The target was the NTF2 domain of the putative G3BP-like protein of Schizosaccharomyces pombe.

Target sequence (residues unprefixed): IGWMFVQEYYTYLNKEPNRLHCFYTKKSTLIHGDEGESISLCHGQQEIHNKILDLDFQNCKVLISNVDSLASSNGGIVIQVLGEMSNKGKLSRKFAQTFFLAEQPNGYFVLNDIFRF

Starting antibody Fv (heavy chain H: and light chain L:, each numbered sequentially): VH: EVQLLESGGGLVQPGGSLRLSCAASGFTFSSYKMSWVRQAPGKGLEWVSSINKDGTNTYYADSVKGRFTISRDNSKNTLYLQMNSLRAEDTAVYYCARYNPGKSIMQLAMDVWGQGTTVTVSS VL: QAVLTQPASLSASPGASASLTCTLRSGINVGDQYIYWYQQKPGSPPQYLLRYFSDYSKQQGSGVPSRFSGSKDASANAGILLISGLQSEDEADYYCMIYHDDSDVFGGGTKLTVL

Predicted complex (target, then binder):
Amino acid sequence: IGWMFVQEYYTYLNKEPNRLHCFYTKKSTLIHGDEGESISLCHGQQEIHNKILDLDFQNCKVLISNVDSLASSNGGIVIQVLGEMSNKGKLSRKFAQTFFLAEQPNGYFVLNDIFRF
Amino acid sequence: EVQLLESGGGLVQPGGSLRLSCAASGFTFSSYKMSWVRQAPGKGLEWVSSINKDGTNTYYADSVKGRFTISRDNSKNTLYLQMNSLRAEDTAVYYCARYNPGKSIMQLAMDVWGQGTTVTVSS
Amino acid sequence: QAVLTQPASLSASPGASASLTCTLRSGINVGDQYIYWYQQKPGSPPQYLLRYFSDYSKQQGSGVPSRFSGSKDASANAGILLISGLQSEDEADYYCMIYHDDSDVFGGGTKLTVL
Repeated sequence: IGWMFVQEYYTYLNKEPNRLHCFYTKKSTLIHGDEGESISLCHGQQEIHNKILDLDFQNCKVLISNVDSLASSNGGIVIQVLGEMSNKGKLSRKFAQTFFLAEQPNGYFVLNDIFRF
Repeated sequence: EVQLLESGGGLVQPGGSLRLSCAASGFTFSSYKMSWVRQAPGKGLEWVSSINKDGTNTYYADSVKGRFTISRDNSKNTLYLQMNSLRAEDTAVYYCARYNPGKSIMQLAMDVWGQGTTVTVSS
Repeated sequence: QAVLTQPASLSASPGASASLTCTLRSGINVGDQYIYWYQQKPGSPPQYLLRYFSDYSKQQGSGVPSRFSGSKDASANAGILLISGLQSEDEADYYCMIYHDDSDVFGGGTKLTVL
């Protein structure tokens, strides 16, 4: 289950980053930053979309080293990804990304997303 | 072979009740989200209700909220739809369908459908 | 205003191609939607054909021939089901579907006739 989400998510990040916000809803929250960086939460799909555009993913390549998933409250799924990413052909950087997938009638959406280098 | 078989349809008067059943076989029923979709005579498809794997989350179309209740018994591999306060516009063939994640869990497709059971609401 | 609009009927010759459209209501951007397609033959339940979001995120239903394919026309705000090499067995009703407003929403269906 977690593998299928991770494959789909990073395929979009690589191929169609301008559509990545479609994984989120108005209820979603996102944090994206460096280790130790003081940053504000993005609330809702529009702020998340704007943040993703600002990150400017161009031909971003991702190598996944670990994917863990745990069943959680109300049919939700916690997913932790460890890996490396190289954006715009720059040197790769290690990252950790944690998702919480919440249920909706015909599948899941990303309710929470925490990304740190 | 993966199969879904609906039962419990019939003729009922307005304001009446019916309980539909959908027997599942050939797959691990408890691992799949399920739905009911109906089709009025000569009309298109209308989603009615969905339920997650363990029955803890249920979802309903506005047209049936408060009148219909979806449930499942994973020990019996059976999906149910309790229909109360039936109206003439509820007349339809009712299909049960299985959601399949395939390669994505974000937007599931209904890949297996039953043969349907006919509900007629008539005075 | 209907969420999805499909032409009621379409005719095409055996061996030709048919392009079935699914137009989304103003305010819903086709680029943000997974578009699902279902086939229903007379007297039978619907069958899943495919879903399409982009060339990088799409899925063919099990056993569905490759002559069925999905795409989008952004200028028309529409999902497209293309059926090439039409066969008599392709004569059926075709429904598009999207997830919208906490619901699975179907279009009205297109009856494809193969002459």

All structures and effects on binding were computational predictions, not measurements.

The first trial made the replacement H:S104K, at a CDR-H3 serine hydrogen-bonded to the target's E8. Predicted binding afterwards was essentially unchanged, and the starting design remained the running best. The lysine formed a salt bridge with E8, a gain perhaps offset by H:I105 losing its packing against I1 and Y108.

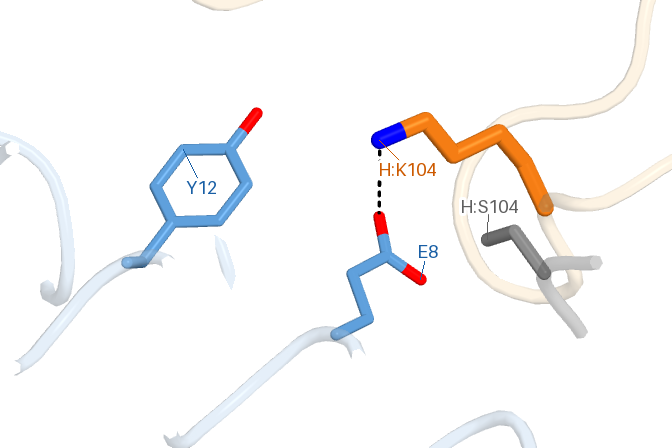
H:S104K near E8 and Y12, with the old side chain gray, the new one orange and target residues blue. Throughout, dashed lines are the polar contacts of just the one model drawn; the text follows the consensus of the predictions, so the two can differ.

The second trial combined L:G31D, L:F53W and L:S54N. The glycine backbone had hydrogen-bonded to R19, the phenylalanine had rested against Y12, R19 and C22, and the serine had bonded to E16. Together, the replacements impaired predicted binding. L:N54 bonded to Y12 and E16, but L:D31 gained a salt bridge to R19 as L:D32 lost its own, and the tryptophan no longer covered R19. Disturbance around that arginine may have been responsible.

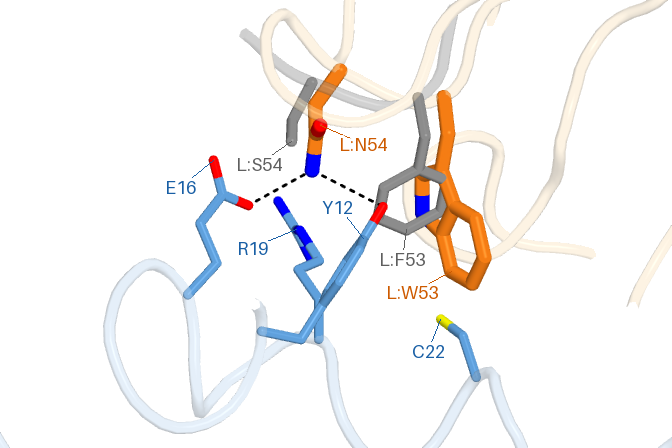
L:F53W and L:S54N with the target's Y12, E16, R19 and C22.

The third trial paired H:K103R, at a lysine grazing M4, with L:F53Y, at the ring against Y12, R19 and C22. The pair was classed as affinity-reducing in the prediction. The arginine still only grazed M4, while the tyrosine added a bond to the R19 backbone. R19 lost its salt bridge to L:D32 and lay near the like-charged L:K72, a plausible penalty.

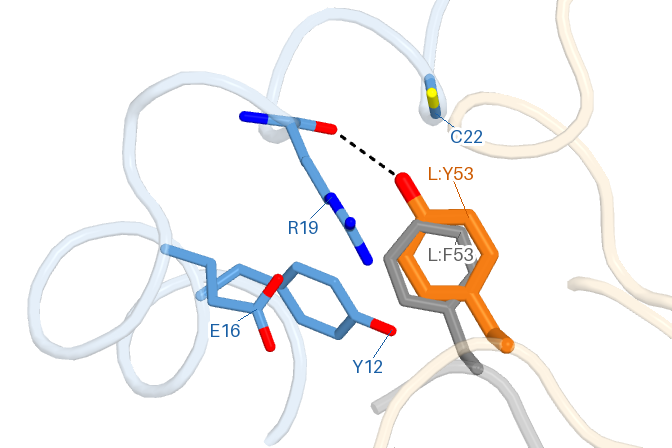
L:F53Y among the target's Y12, E16, R19 and C22.

The fourth trial introduced H:Y99W, H:I105L and H:M106S into CDR-H3. The tyrosine had contacted N106, the isoleucine I1 and Y108, and the methionine F5, F23, Y108 and F109. The main finding was a greatly weakened modelled interaction. The binder could not be placed reliably, so its contacts were unknown. A small polar serine would probably leave that aromatic pocket unfilled, although its effect was not isolated.

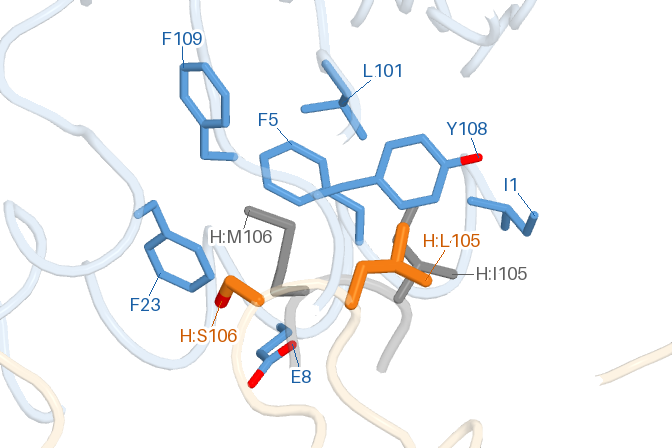
H:I105L and H:M106S with target residues including F5, F23, Y108 and F109.

The fifth trial changed that pocket-filling methionine alone, through H:M106Y. This was expected to leave the binder holding slightly less tightly. The tyrosine bonded to E8 as H:S104 ceased to, and it lacked the contact with F109. A flexible side chain may fit the pocket better than a rigid ring.

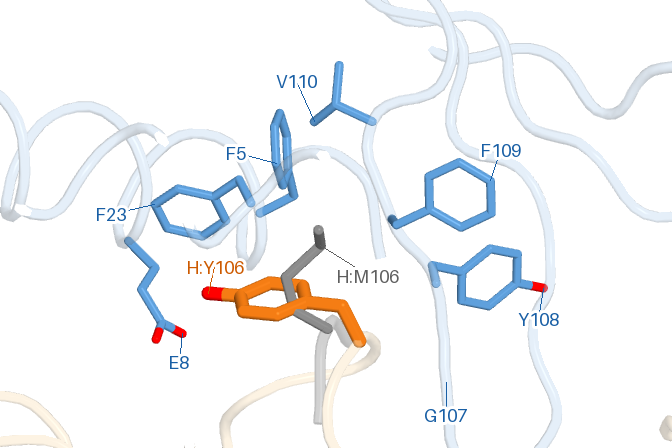
H:M106Y with target residues including F5, E8, F23, Y108 and F109.

The sixth trial applied H:K103N, H:Q107R and L:G31L, still to the starting design. The lysine had grazed M4, the glutamine had bonded to N106, and the glycine backbone to R19. Computed binding was greatly improved, and this became the running best. The leucine lay against R19, while the asparagine only brushed M4 and E8, and the arginine C22, Q104, N106 and Y108. These modest contacts did not explain so large a gain.

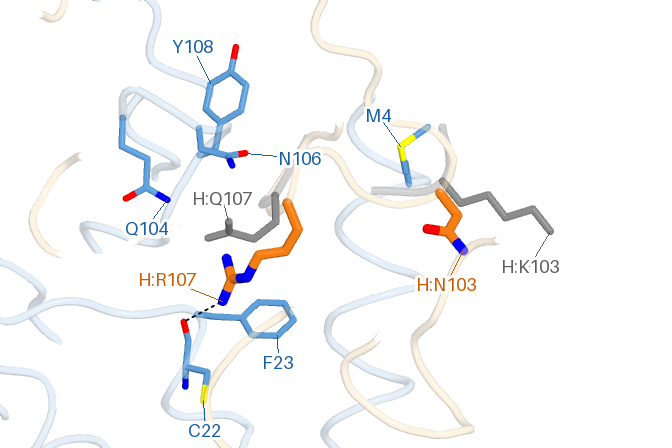
H:Q107R and H:K103N with target residues including M4, C22, Q104 and N106.

The seventh trial tested H:A109I, at a CDR-H3 position without lasting target contact. In this binder, it slightly improved predicted binding and was carried forward. The isoleucine also stayed clear of the target, but H:K33 gained a bond to the P105 backbone, suggesting an indirect effect on loop position.

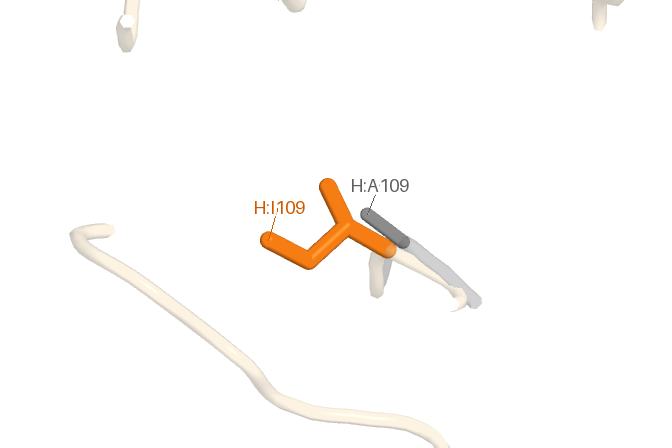
H:A109I, with no target residue near enough to be drawn.

The eighth trial combined H:N57S and L:D102V. The asparagine had bonded to E103 and the N74 backbone, whereas the aspartate had scarcely reached P105. The prediction marked the pair as affinity-reducing. The valine settled against P105, but the serine, probably too short, kept neither of the asparagine's bonds.

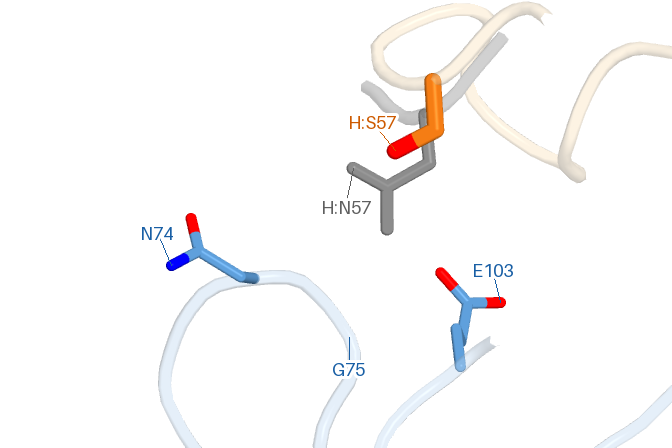
H:N57S beside the target's N74, G75 and E103.

The ninth trial made H:I105M and H:R107L. The isoleucine had lain against I1, M4, F5 and Y108, and the arginine had made only glancing contacts. In essence, the modelled interaction was left alone, and neither replacement was kept. The methionine exchanged M4 for L101 and preserved the backbone bond to Y108, while the leucine contacted N106. H:105 therefore seemed to tolerate another hydrophobic shape.

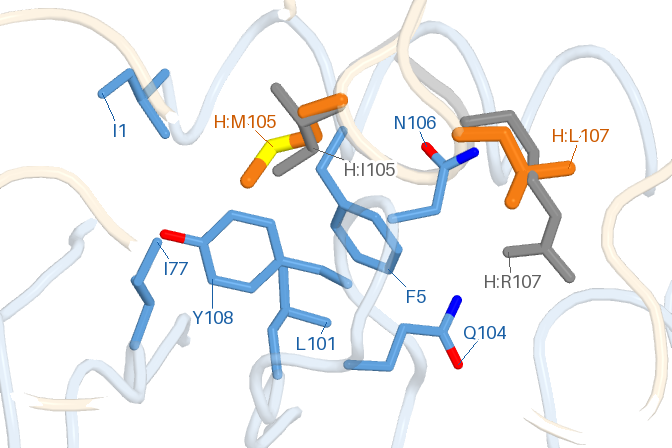
H:I105M and H:R107L with target residues including F5, L101, N106 and Y108.

The tenth trial paired L:Y56Q, at a ring lying along K15 and E16, with L:M97N, at a methionine skimming N106. The resulting binder was predicted to bind less tightly. The glutamine retained only K15, and the asparagine had no stable target contact. Losing the broad aromatic face may have mattered, though either replacement could have contributed.

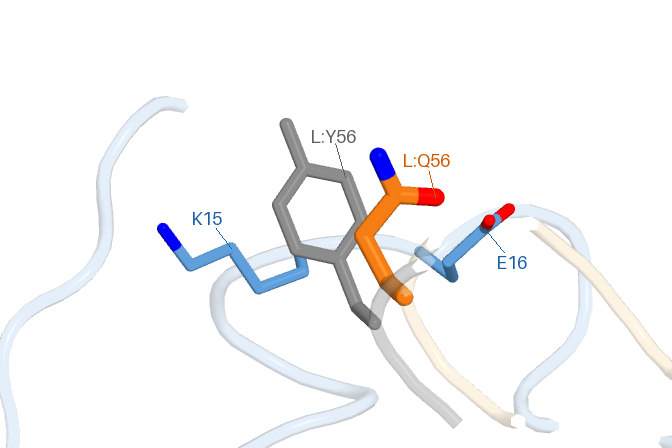
L:Y56Q beside the target's K15 and E16.

The eleventh trial introduced H:K33I and H:N57H. The lysine had bonded to the backbone of Q104 and P105, and the asparagine to E103 and the N74 backbone. Predicted binding after these replacements was reduced. The histidine kept the E103 bond but merely leaned on N74, and the isoleucine hardly reached P105. The cost probably lay in the lost hydrogen bonds to the target backbone.

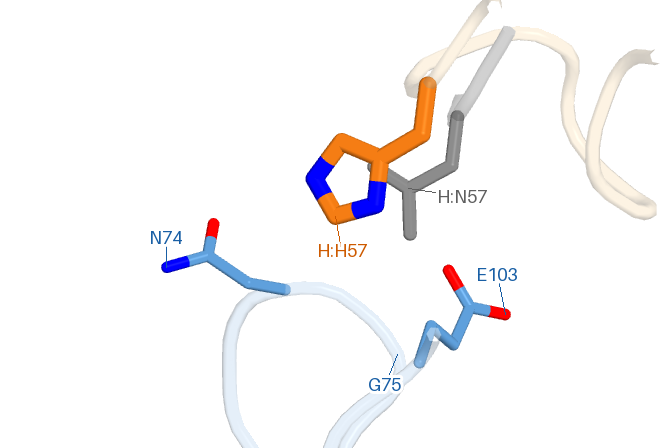
H:N57H beside the target's N74, G75 and E103.

The twelfth trial combined H:T58R, H:P101Y and H:G102F. The threonine had no persistent contact, the proline rested on M4, and the glycine grazed it. The set had no appreciable effect on computed binding and was not retained. The tyrosine spread over I1, M4 and Y108, while the other new side chains added little, so extra bulk here apparently brought no net benefit.

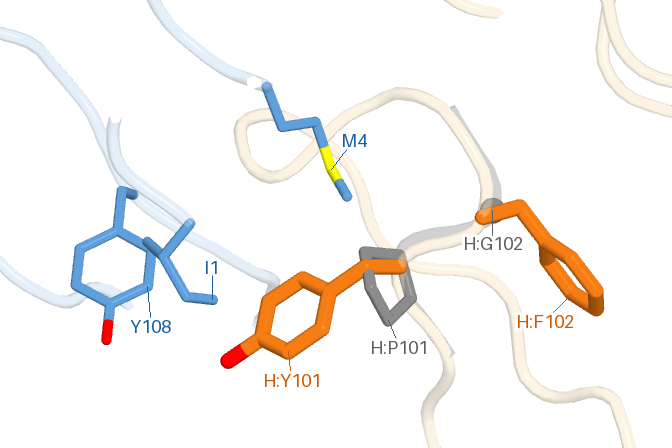
H:P101Y and H:G102F with the target's I1, M4 and Y108.

The thirteenth trial restored starting residues through H:R107Q and L:L31G, removing the loosely engaged arginine and the leucine against R19. The reversal was computed to be affinity-neutral, and the running best stood. The glycine regained its backbone bond to R19, and the glutamine brushed N106. By elimination, H:K103N seemed the likeliest source of the sixth trial's gain, although it was not tested alone and H:A109I was now present.

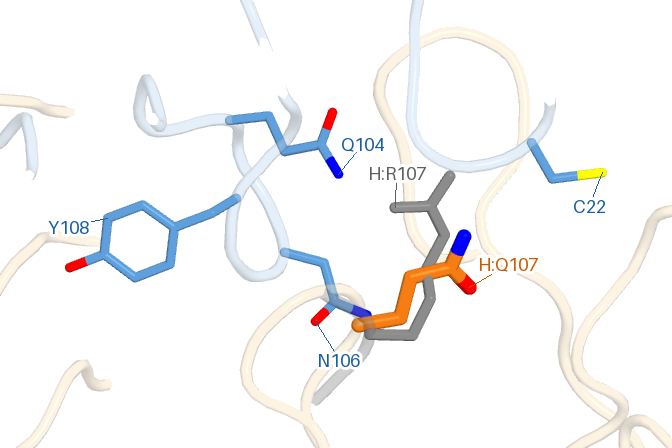
H:R107Q with the target's C22, Q104, N106 and Y108.

The fourteenth trial isolated H:P101Y, at the proline resting on M4. The binder was expected to hold about as tightly as before, and the proline stayed. The tyrosine reached I1 as well as M4, a contact perhaps too peripheral to matter.

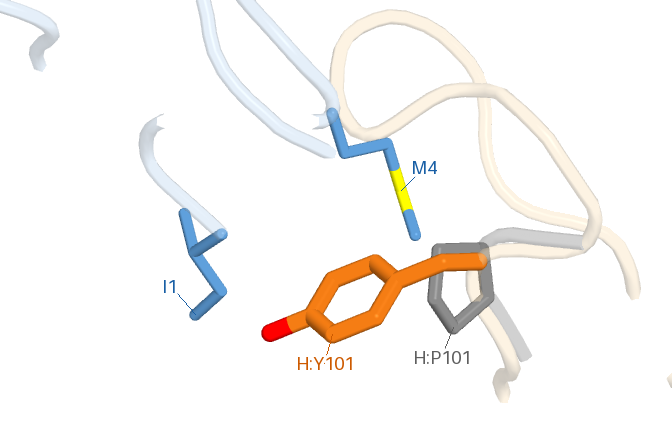
H:P101Y beside the target's I1 and M4.

The fifteenth trial isolated H:R107Q, at the arginine skimming C22, Q104, N106 and Y108. Predicted binding afterwards was about the same, and the arginine was retained. The glutamine lightly touched Q104 and N106, supporting the inference that this side chain contributed little.

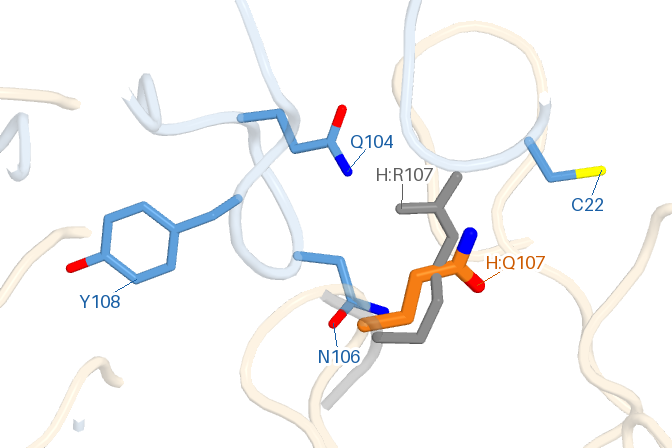
H:R107Q near the target's C22, Q104, N106 and Y108.

The sixteenth trial made L:Y34R and L:D104Y. The original tyrosine had hydrogen-bonded to E8 and Y12, and the aspartate to N106. When introduced together, the replacements severely impaired modelled binding. The arginine only brushed C22 and N106, while the new tyrosine covered P105 and N106 and bonded to the P105 backbone. Lost polar contacts or poorly accommodated side chains could have been responsible, but the two effects were not separable.

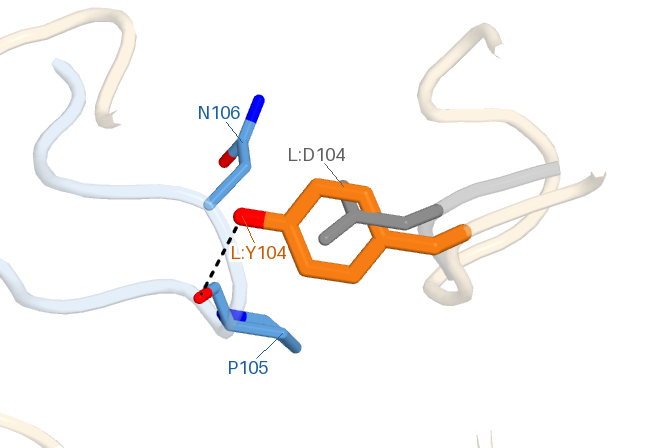
L:D104Y beside the target's P105 and N106.

The seventeenth trial tested H:N52S, at an asparagine that lay against E103 and bonded to it. The prediction classed it as affinity-neutral, and it was not adopted. The serine scarcely reached E103, but H:K33 formed a salt bridge with that glutamate, which may have compensated.

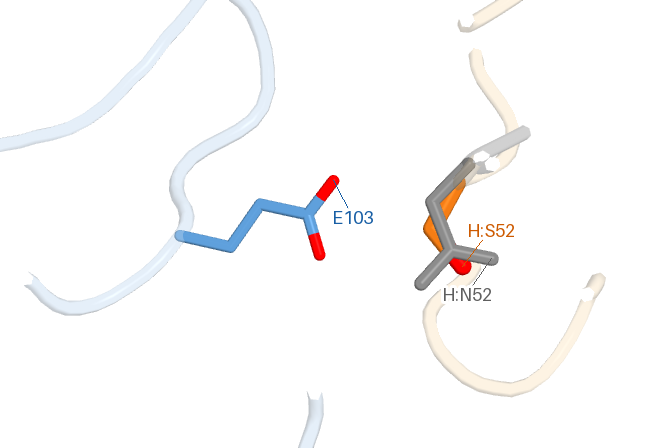
H:N52S beside the target's E103.

The eighteenth trial paired H:T58R, at a threonine without stable target contact, with L:S57A, at a serine that touched and hydrogen-bonded to Y12. The result was a slightly stronger predicted interaction and a new running best. The alanine still rested on Y12, and the arginine remained unengaged. H:M106 gained a backbone bond with Y108, while L:Y34 lost its bonds to E8 and Y12, which were thus apparently dispensable. The contacts did not clearly explain the gain, and neither replacement could be credited alone.

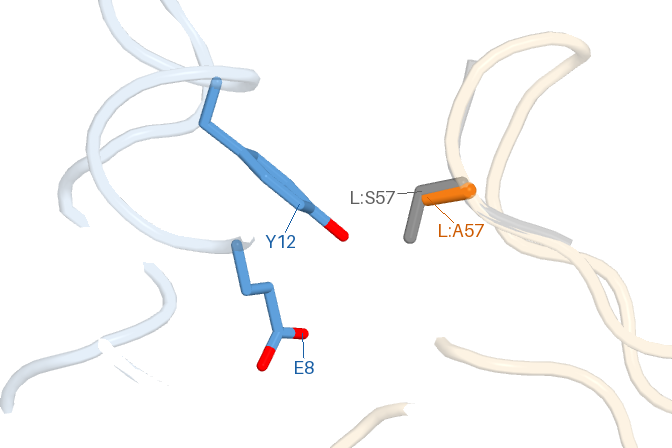
L:S57A near the target's E8 and Y12.

This design was the best overall, with a confidently modelled interface and far better predicted binding than the start. It carried H:T58R, H:K103N, H:Q107R, H:A109I, L:G31L and L:S57A.

Final sequence: VH: EVQLLESGGGLVQPGGSLRLSCAASGFTFSSYKMSWVRQAPGKGLEWVSSINKDGTNRYYADSVKGRFTISRDNSKNTLYLQMNSLRAEDTAVYYCARYNPGNSIMRLIMDVWGQGTTVTVSS VL: QAVLTQPASLSASPGASASLTCTLRSGINVLDQYIYWYQQKPGSPPQYLLRYFSDYAKQQGSGVPSRFSGSKDASANAGILLISGLQSEDEADYYCMIYHDDSDVFGGGTKLTVL

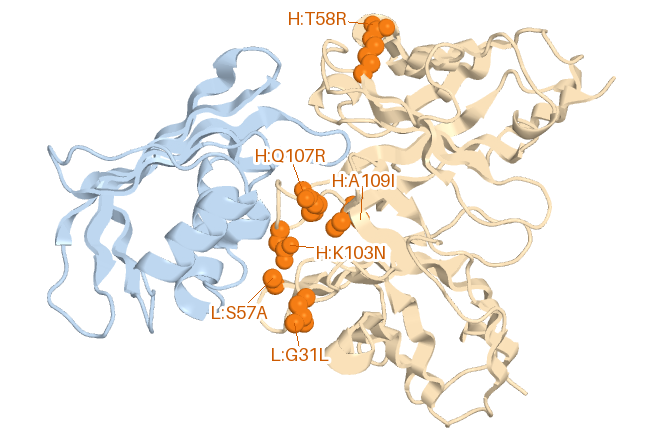
The final complex, with the target pale blue, the binder pale orange and side chains differing from the start as orange spheres.

Taken together, the predictions favored a hydrophobic CDR-H3 tip whose backbone paired with Y108, with isoleucine or methionine at H:105 and methionine at H:106 among F5, F23, Y108 and F109. Around N74 and the stretch from E103 to N106, they favored keeping the hydrogen-bonding side chains of H:K33, H:N57 and L:D104. Around Y12, K15, E16 and R19, they favored the aromatic L:Y34, L:F53 and L:Y56, with the acidic L:D32 paired to R19. Asparagine at H:103 and isoleucine at H:109 appeared helpful despite little or no direct contact, whereas H:52, H:101, H:104 and H:107 tolerated the alternatives tried. Although much of the evidence came from combined replacements, the predictions argued against a small polar residue at H:106, enlarging the ring at L:53, and giving up side-chain bonds to the backbone of N74 or Q104.